Student: The target is a DUF504 domain-containing protein from Chloroflexota: MITLLVHINNAEPIKLDVDTVPEPTDSVLIGKNPREKTEREVGWIEDGVTTIVLPWHRINYIEILPAPSDETEFPMPFRDS

The starting design is an antibody Fv: VH: EVQLVQSGAEVKKPGSSVKVSCKASGYSFPTDAFSWVRQAPGQGLEWMGVIILIFDTINYAQKFQGRVTITADESTSTAYMELSSLRSEDTAVYYCARRNIFAWKSVTYWGQGTLVTVSS VL: NFMLTQPHSVSESPGKTVTISCTRSSGLIKLYLVQWYQQRPGSAPTTVIYEYKKRPSGVPDRFSGSIDSSSNSASLTISGLKTEDEADYYCQSAAGQLNPGVFGGGTKLTVL

Modelled complex:
Amino acid sequence: MITLLVHINNAEPIKLDVDTVPEPTDSVLIGKNPREKTEREVGWIEDGVTTIVLPWHRINYIEILPAPSDETEFPMPFRDS
Amino acid sequence: EVQLVQSGAEVKKPGSSVKVSCKASGYSFPTDAFSWVRQAPGQGLEWMGVIILIFDTINYAQKFQGRVTITADESTSTAYMELSSLRSEDTAVYYCARRNIFAWKSVTYWGQGTLVTVSS
Amino acid sequence: NFMLTQPHSVSESPGKTVTISCTRSSGLIKLYLVQWYQQRPGSAPTTVIYEYKKRPSGVPDRFSGSIDSSSNSASLTISGLKTEDEADYYCQSAAGQLNPGVFGGGTKLTVL
């Protein structure tokens, strides 16, 4: 899981979770669990929304956040949830 | 469960074209991505391209650029792959594979495969 | 443009553990979605691991996936090997959000 900080034109940046970083050839940015930089709900996003699609022209730039330092770097059993 | 049913086996001559269909039984979403993958006898899986229905976005593997055409018909939940200028090395089993790019559990499901034989 | 490298074959005895690697030639593998497929002879592939390490319903918990950033590789681990696990295994890693990417060359698992 990769977290992006997406800087949107004329809006506060939002965090999105992605399975793959976006590439220039992708026609849109797709992300999950939209939230403020502070992890709070985004006020202009409808309650219960878990997936957002952003066209490139709405995006200033994207920060690919480093993974948190954690034990997931070690081999361990993966669970489906 | 999504089931993918592909068209039947075909025998083709070199220089001709083949069009393979892949129908999603029961249910298909506009956010589905349909990939085409082939496997020559005794060989590995070879990705050919993808169509994403809602965006009408198509990406082809460079090897097949200019020879492959991938299309879809949302009304029938059917994806198509056409390969032109067939050669004997195009003899393979052709698979469709489906993944929903928005789903919480984005598992890839595979069709049964379509054998295409190119022989003189 | 990138390649995924898998060992051509691996073998191990029933009840043992095997690990199949998948090394990405360019781009950090942790940034590009990885899936694993099992293909038994004469059959279509089936998904055994999606999203690096998640298992679809019906896949035994002895199948697990992992990532090693230092070698830029993903791994499929099968513990408690059974004769029915004898198959070809393929990894796939994305080329973008809208591009599922290429396959590794495949690994033939033999259970002796």

How does it sit?

Tutor: Every structure and effect on binding here is a model's prediction, with no assay behind it. Numbering runs sequentially along each chain. VH Phe55, Ile101 and Phe102 cover a hydrophobic patch formed by target Val28, Ile30, Thr51 and Val53. VL Leu31, Tyr32 and Leu33 follow the target loop from Asp19 to Glu23, while VL Gln97 and Leu98 hydrogen-bond through their backbones to target Asp26.

Student: VH Phe102 rests against target Ile30, Thr51 and Val53. Does changing phenylalanine 102 to leucine reduce binding?

Tutor: No, it increases predicted binding, and this design becomes the baseline. Leucine gives up target Val53, keeps the other two contacts and adds a backbone hydrogen bond to Thr51. The smaller side chain may let the loop settle closer.

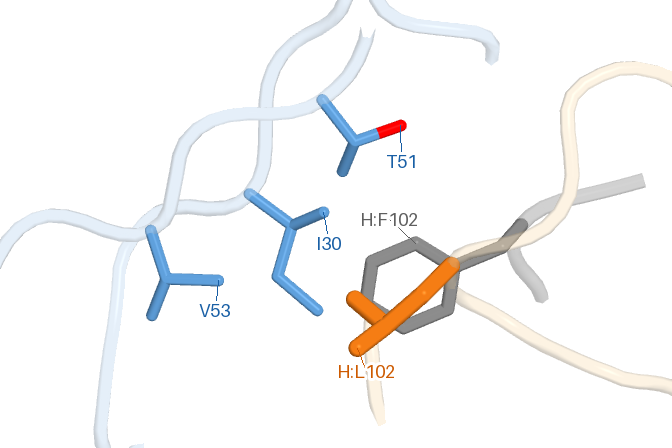
VH phenylalanine 102 to leucine beside target Ile30, Thr51 and Val53, with the old side chain gray, the new orange and target residues blue. Throughout, dashed lines are the polar contacts of just the one model drawn; the text goes by what most predictions agree on, which may be fewer bonds.

Student: VL Glu51 forms a salt bridge with target Lys32 but lies near the like-charged Asp19. Could you check whether glutamate 51 to valine gives the target a stronger partner?

Tutor: No, a weaker one is predicted. Valine touches target Asp19, but Lys32 loses both the salt bridge and its hydrogen bond to VH Ala103. Target Asp19 also loses bonds to VH Arg99 and VL Leu33. Those losses probably outweigh any relief from repulsion.

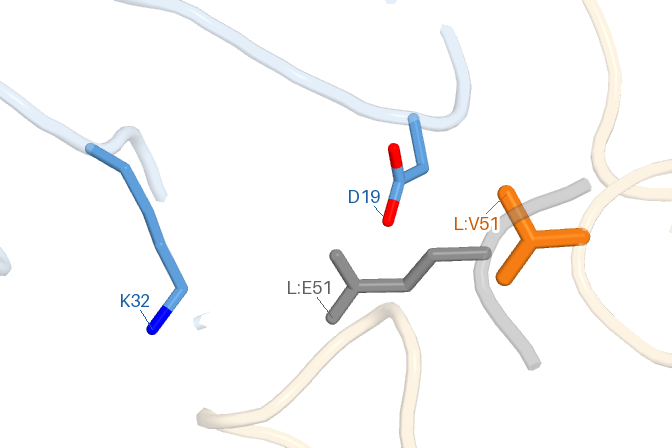
VL glutamate 51 to valine, with target Asp19 and Lys32.

Student: VH Leu102 contacts target Ile30 and Thr51. VL Tyr32 lies against target Thr20, Val21 and Glu23, hydrogen-bonding to the last. Does a design with leucine 102 to tyrosine and tyrosine 32 to histidine bind less well than the baseline?

Tutor: Yes, less well, by prediction. VH Tyr102 keeps leucine's contacts, but VL His32 makes only a hydrogen bond to target Thr20, and the pose shifts. Lost packing at VL 32 may matter, though neither replacement is isolated.

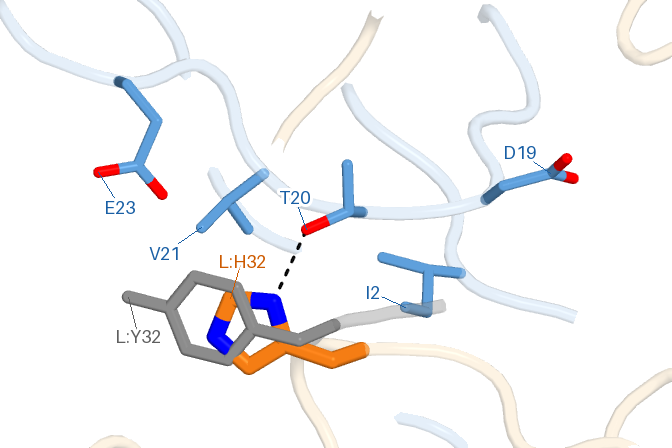
VL tyrosine 32 to histidine, near target Thr20, Val21 and Glu23.

Student: VL Gly96 grazes target Thr20, Val21, Glu23 and Asp26, and VL Gln97 hydrogen-bonds to target Thr20, Ile30 and Asp26. What would you expect from glycine 96 to lysine with glutamine 97 to histidine?

Tutor: Expect much weaker binding. No reliable pose emerges, so there are no new contacts to read. Lysine may crowd the target loop, or histidine may fail to reproduce glutamine's bonds.

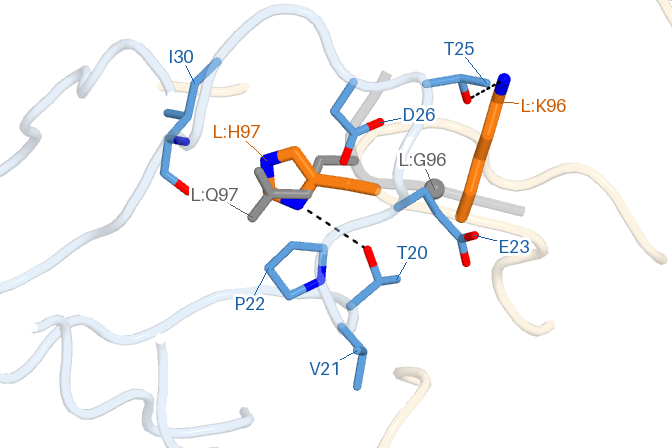
VL glycine 96 to lysine and glutamine 97 to histidine, near target Thr20, Asp26 and Ile30.

Student: VL Leu33 touches target Asp19, and its backbone bonds to Asp19 and Thr20. Would you expect leucine 33 to alanine to destabilise the complex?

Tutor: No, the complex is predicted to be stabilised, and alanine joins the baseline. It keeps all those contacts. Nearby, VL Glu51 gains packing against target Asp19, while a few contacts go, including VH Arg99's salt bridge to it. This position seems to work through its backbone, though the contacts don't clearly explain the gain.

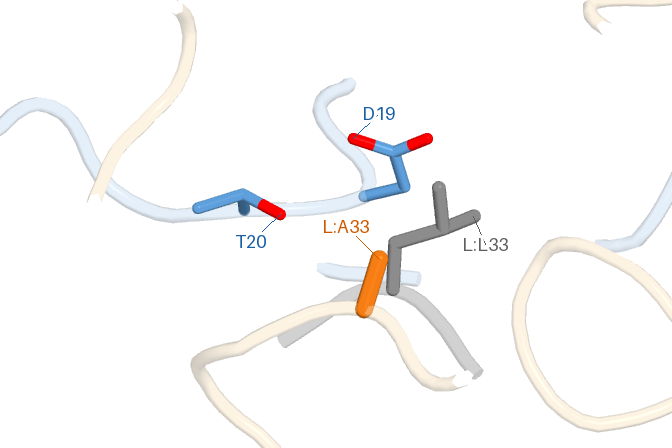
VL leucine 33 to alanine, with target Asp19 and Thr20.

Student: VH Phe55 covers target Val28, Ile30 and Val53, and VL Leu31 sits against target Ile2 and Val21. Is the interaction likely to be reinforced by phenylalanine 55 to leucine with leucine 31 to methionine?

Tutor: No, it is predicted to be undermined. VL Met31 preserves the old contacts, but VH Leu55 reaches only target Val28, and VH Leu102 loses target Ile30. Thinner coverage of the hydrophobic patch is a plausible cause, although methionine could contribute.

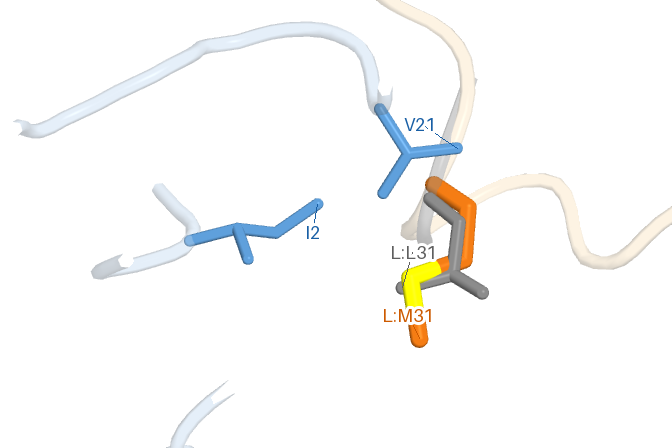
VL leucine 31 to methionine, with target Ile2 and Val21.

Student: VH Leu102 meets target Ile30 and Thr51, with a backbone bond to the latter. Does leucine 102 to tryptophan reduce binding?

Tutor: Yes, it reduces predicted binding. Tryptophan touches target Thr51 and Val53 but loses Ile30 and the hydrogen bond. As with phenylalanine, reaching Val53 may hold the backbone away from Thr51.

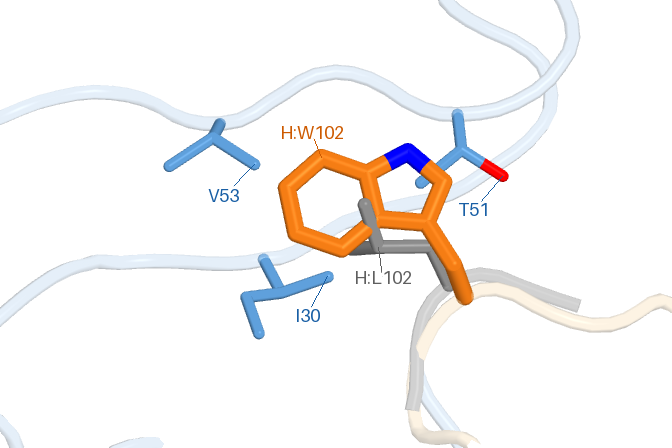
VH leucine 102 to tryptophan, with target Ile30, Thr51 and Val53.

Student: VH Phe55 spans target Val28, Ile30 and Val53, while VL Gly96 skims the loop around target Glu23. Could you check whether phenylalanine 55 to methionine with glycine 96 to lysine makes a stronger partner?

Tutor: No, a far weaker one is predicted, without a dependable pose. Both designs carrying VL Lys96 fare badly, which casts suspicion on it, but losing the VH ring may also hurt.

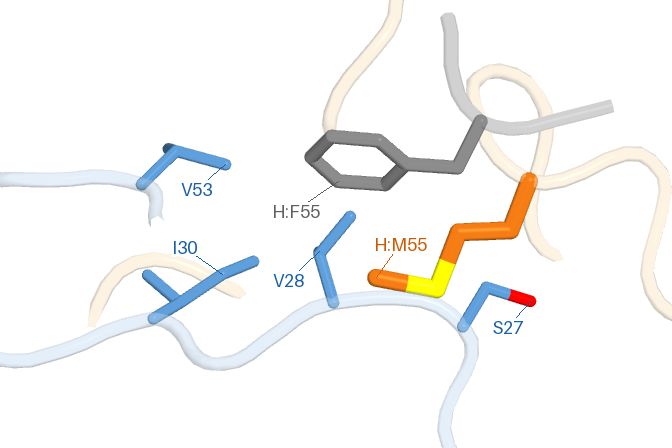
VH phenylalanine 55 to methionine, near target Val28, Ile30 and Val53.

Student: VL Glu51 touches target Asp19, and VL Gly96 lightly brushes the same target loop. Does a design with glutamate 51 to serine and glycine 96 to arginine bind less well?

Tutor: Yes, far less well in the prediction, and its placement is uncertain. Target Glu23 and Asp26 might seem to invite a positive charge, but VL 96 may lack room or need glycine's flexibility. Serine's share cannot be separated.

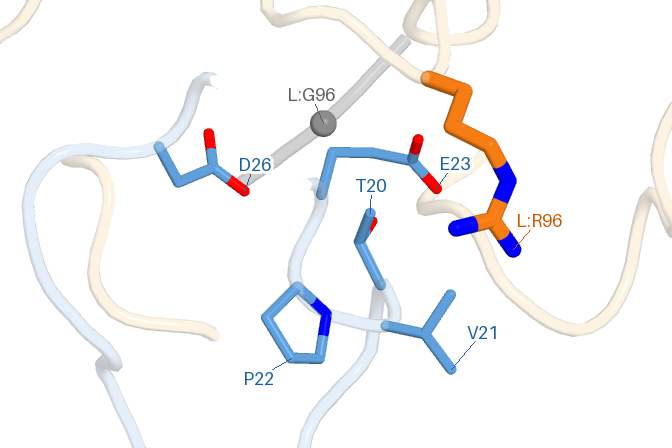
VL glycine 96 to arginine, laid onto the baseline pose near target Thr20, Glu23 and Asp26.

Student: VL Tyr32 hydrogen-bonds to target Glu23, and VL Leu98 leans on target Asp26 and Ser27. What would you expect from tyrosine 32 to phenylalanine with leucine 98 to aspartate?

Tutor: Expect much weaker binding, with no trustworthy pose. Phenylalanine lacks tyrosine's hydrogen-bonding hydroxyl, and aspartate would bring a negative charge beside target Asp26. Either could be responsible.

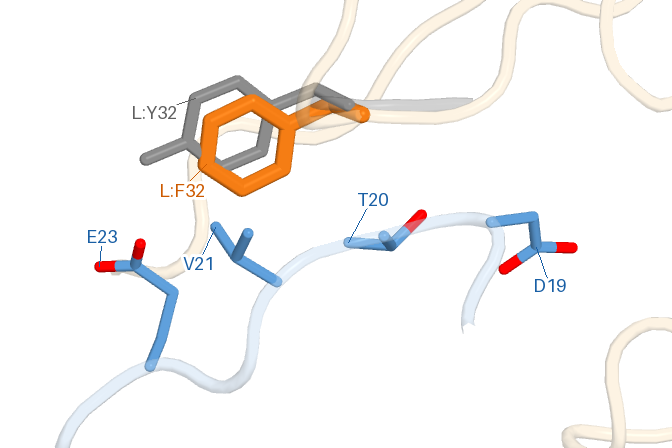
VL tyrosine 32 to phenylalanine, laid onto the baseline pose near target Val21 and Glu23.

Student: Besides that packing, VL Leu98 bonds through its backbone to target Asp26. Would you expect leucine 98 to tyrosine alone to destabilise the complex?

Tutor: Yes, it is predicted to be greatly destabilised, and no convincing arrangement appears. The rigid ring is perhaps too large for the space beside target Asp26 and Ser27.

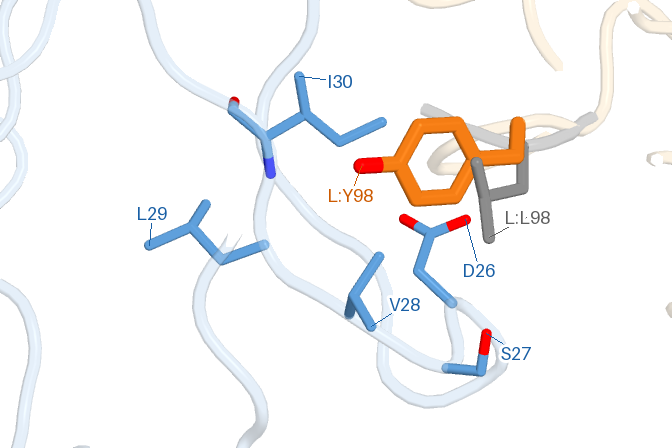
VL leucine 98 to tyrosine, laid onto the baseline pose near target Asp26 and Ser27.

Student: VL Tyr52 hardly reaches target Asp19, and VL Lys53 has no lasting target contact. Is the interaction likely to be reinforced by tyrosine 52 to tryptophan with lysine 53 to phenylalanine?

Tutor: No, it is predicted to stay about as it is, so the baseline stands. Tryptophan meets target Met1, Ile2 and Asp19, and phenylalanine meets Glu71, Thr72 and Glu73. Most of these lie near the target's chain ends, where mobility may make contacts worth little.

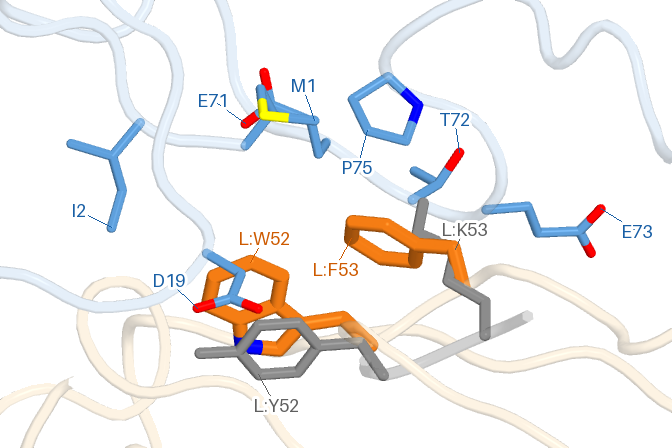
VL tyrosine 52 to tryptophan and lysine 53 to phenylalanine, near target Met1, Asp19 and Thr72.

Student: VL Ala33 touches target Asp19 and makes backbone bonds to Asp19 and Thr20. Does alanine 33 to glutamine reduce binding?

Tutor: Yes, it reduces predicted binding. The contacts are unchanged and don't explain why. Since alanine outperforms both leucine and glutamine, small size seems to suit this spot.

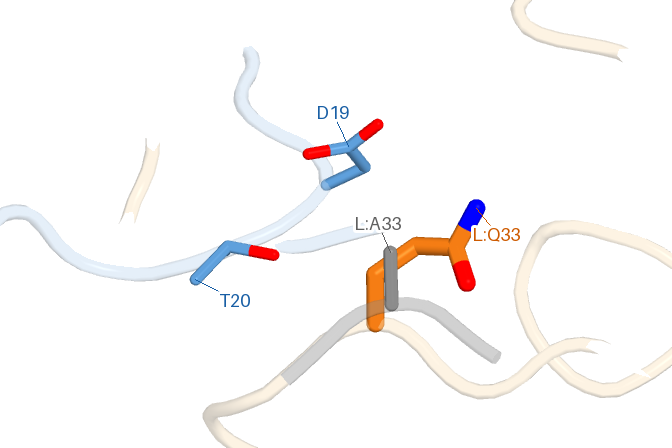
VL alanine 33 to glutamine, with target Asp19 and Thr20.

Student: VL Leu31 nestles against target Ile2 and Val21, pairing backbones with Val21. Could you check whether leucine 31 to glycine makes a stronger partner?

Tutor: No, a much weaker one is predicted, with no settled pose. Glycine removes the hydrophobic side chain and probably loosens the backbone that pairs with the target.

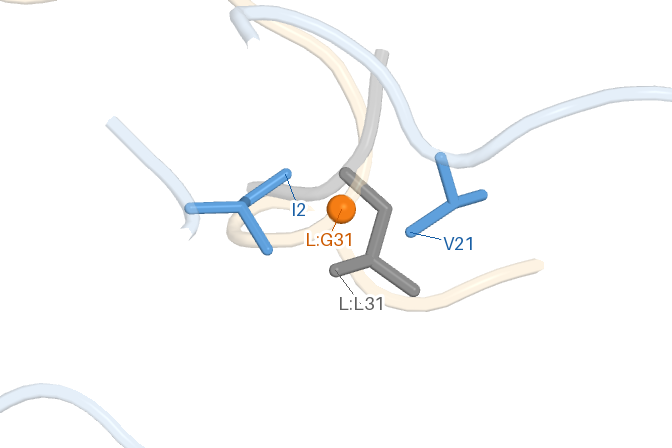
VL leucine 31 to glycine, with target Ile2 and Val21.

Student: VH Phe34 makes no consistent target contact, and VL Tyr52 only brushes target Asp19. Does a design with phenylalanine 34 to isoleucine and tyrosine 52 to phenylalanine bind less well?

Tutor: No, it is predicted to bind better, and both replacements are kept. VL Phe52 now rests against target Asp19, while VH Ile34 still makes no steady contact. Closer packing or an indirect adjustment within VH could help, but neither can be credited alone.

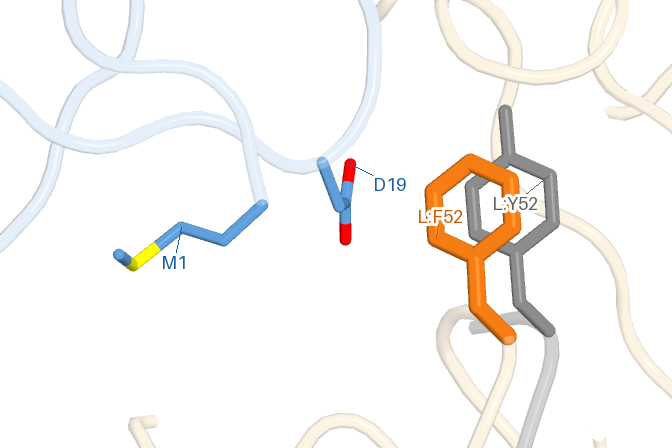
VL tyrosine 52 to phenylalanine, with target Met1 and Asp19.

Student: Which design is best overall?

Tutor: The one with VH Ile34 and Leu102 and VL Ala33 and Phe52. It is predicted to bind far better than the start, with moderate confidence in its interface. Its sequence is: VH: EVQLVQSGAEVKKPGSSVKVSCKASGYSFPTDAISWVRQAPGQGLEWMGVIILIFDTINYAQKFQGRVTITADESTSTAYMELSSLRSEDTAVYYCARRNILAWKSVTYWGQGTLVTVSS VL: NFMLTQPHSVSESPGKTVTISCTRSSGLIKLYAVQWYQQRPGSAPTTVIYEFKKRPSGVPDRFSGSIDSSSNSASLTISGLKTEDEADYYCQSAAGQLNPGVFGGGTKLTVL

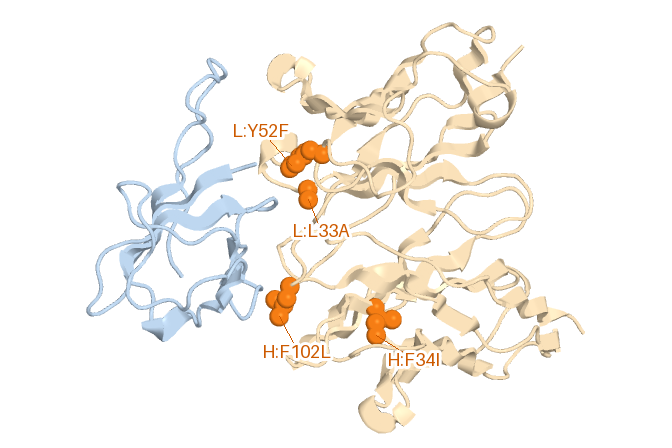
The whole final complex, with the target pale blue, the binder pale orange and side chains that differ from the start as orange spheres.

Student: What does this target want from a binder?

Tutor: The predictions favor hydrophobic cover around target Ile30, with phenylalanine at VH 55 and leucine rather than an aromatic ring at VH 102. Along the loop from target Asp19 to Asp26, they favor backbone hydrogen bonds supported by leucine at VL 31 and 98 and a small residue at VL 33. Glutamate at VL 51 suits target Lys32. On the evidence of paired replacements only, they also favor VL Tyr32, Phe52, Gly96 and Gln97. They argue against removing the side chain at VL 31, putting tyrosine at VL 98 and, probably, placing long, positive side chains at VL 96.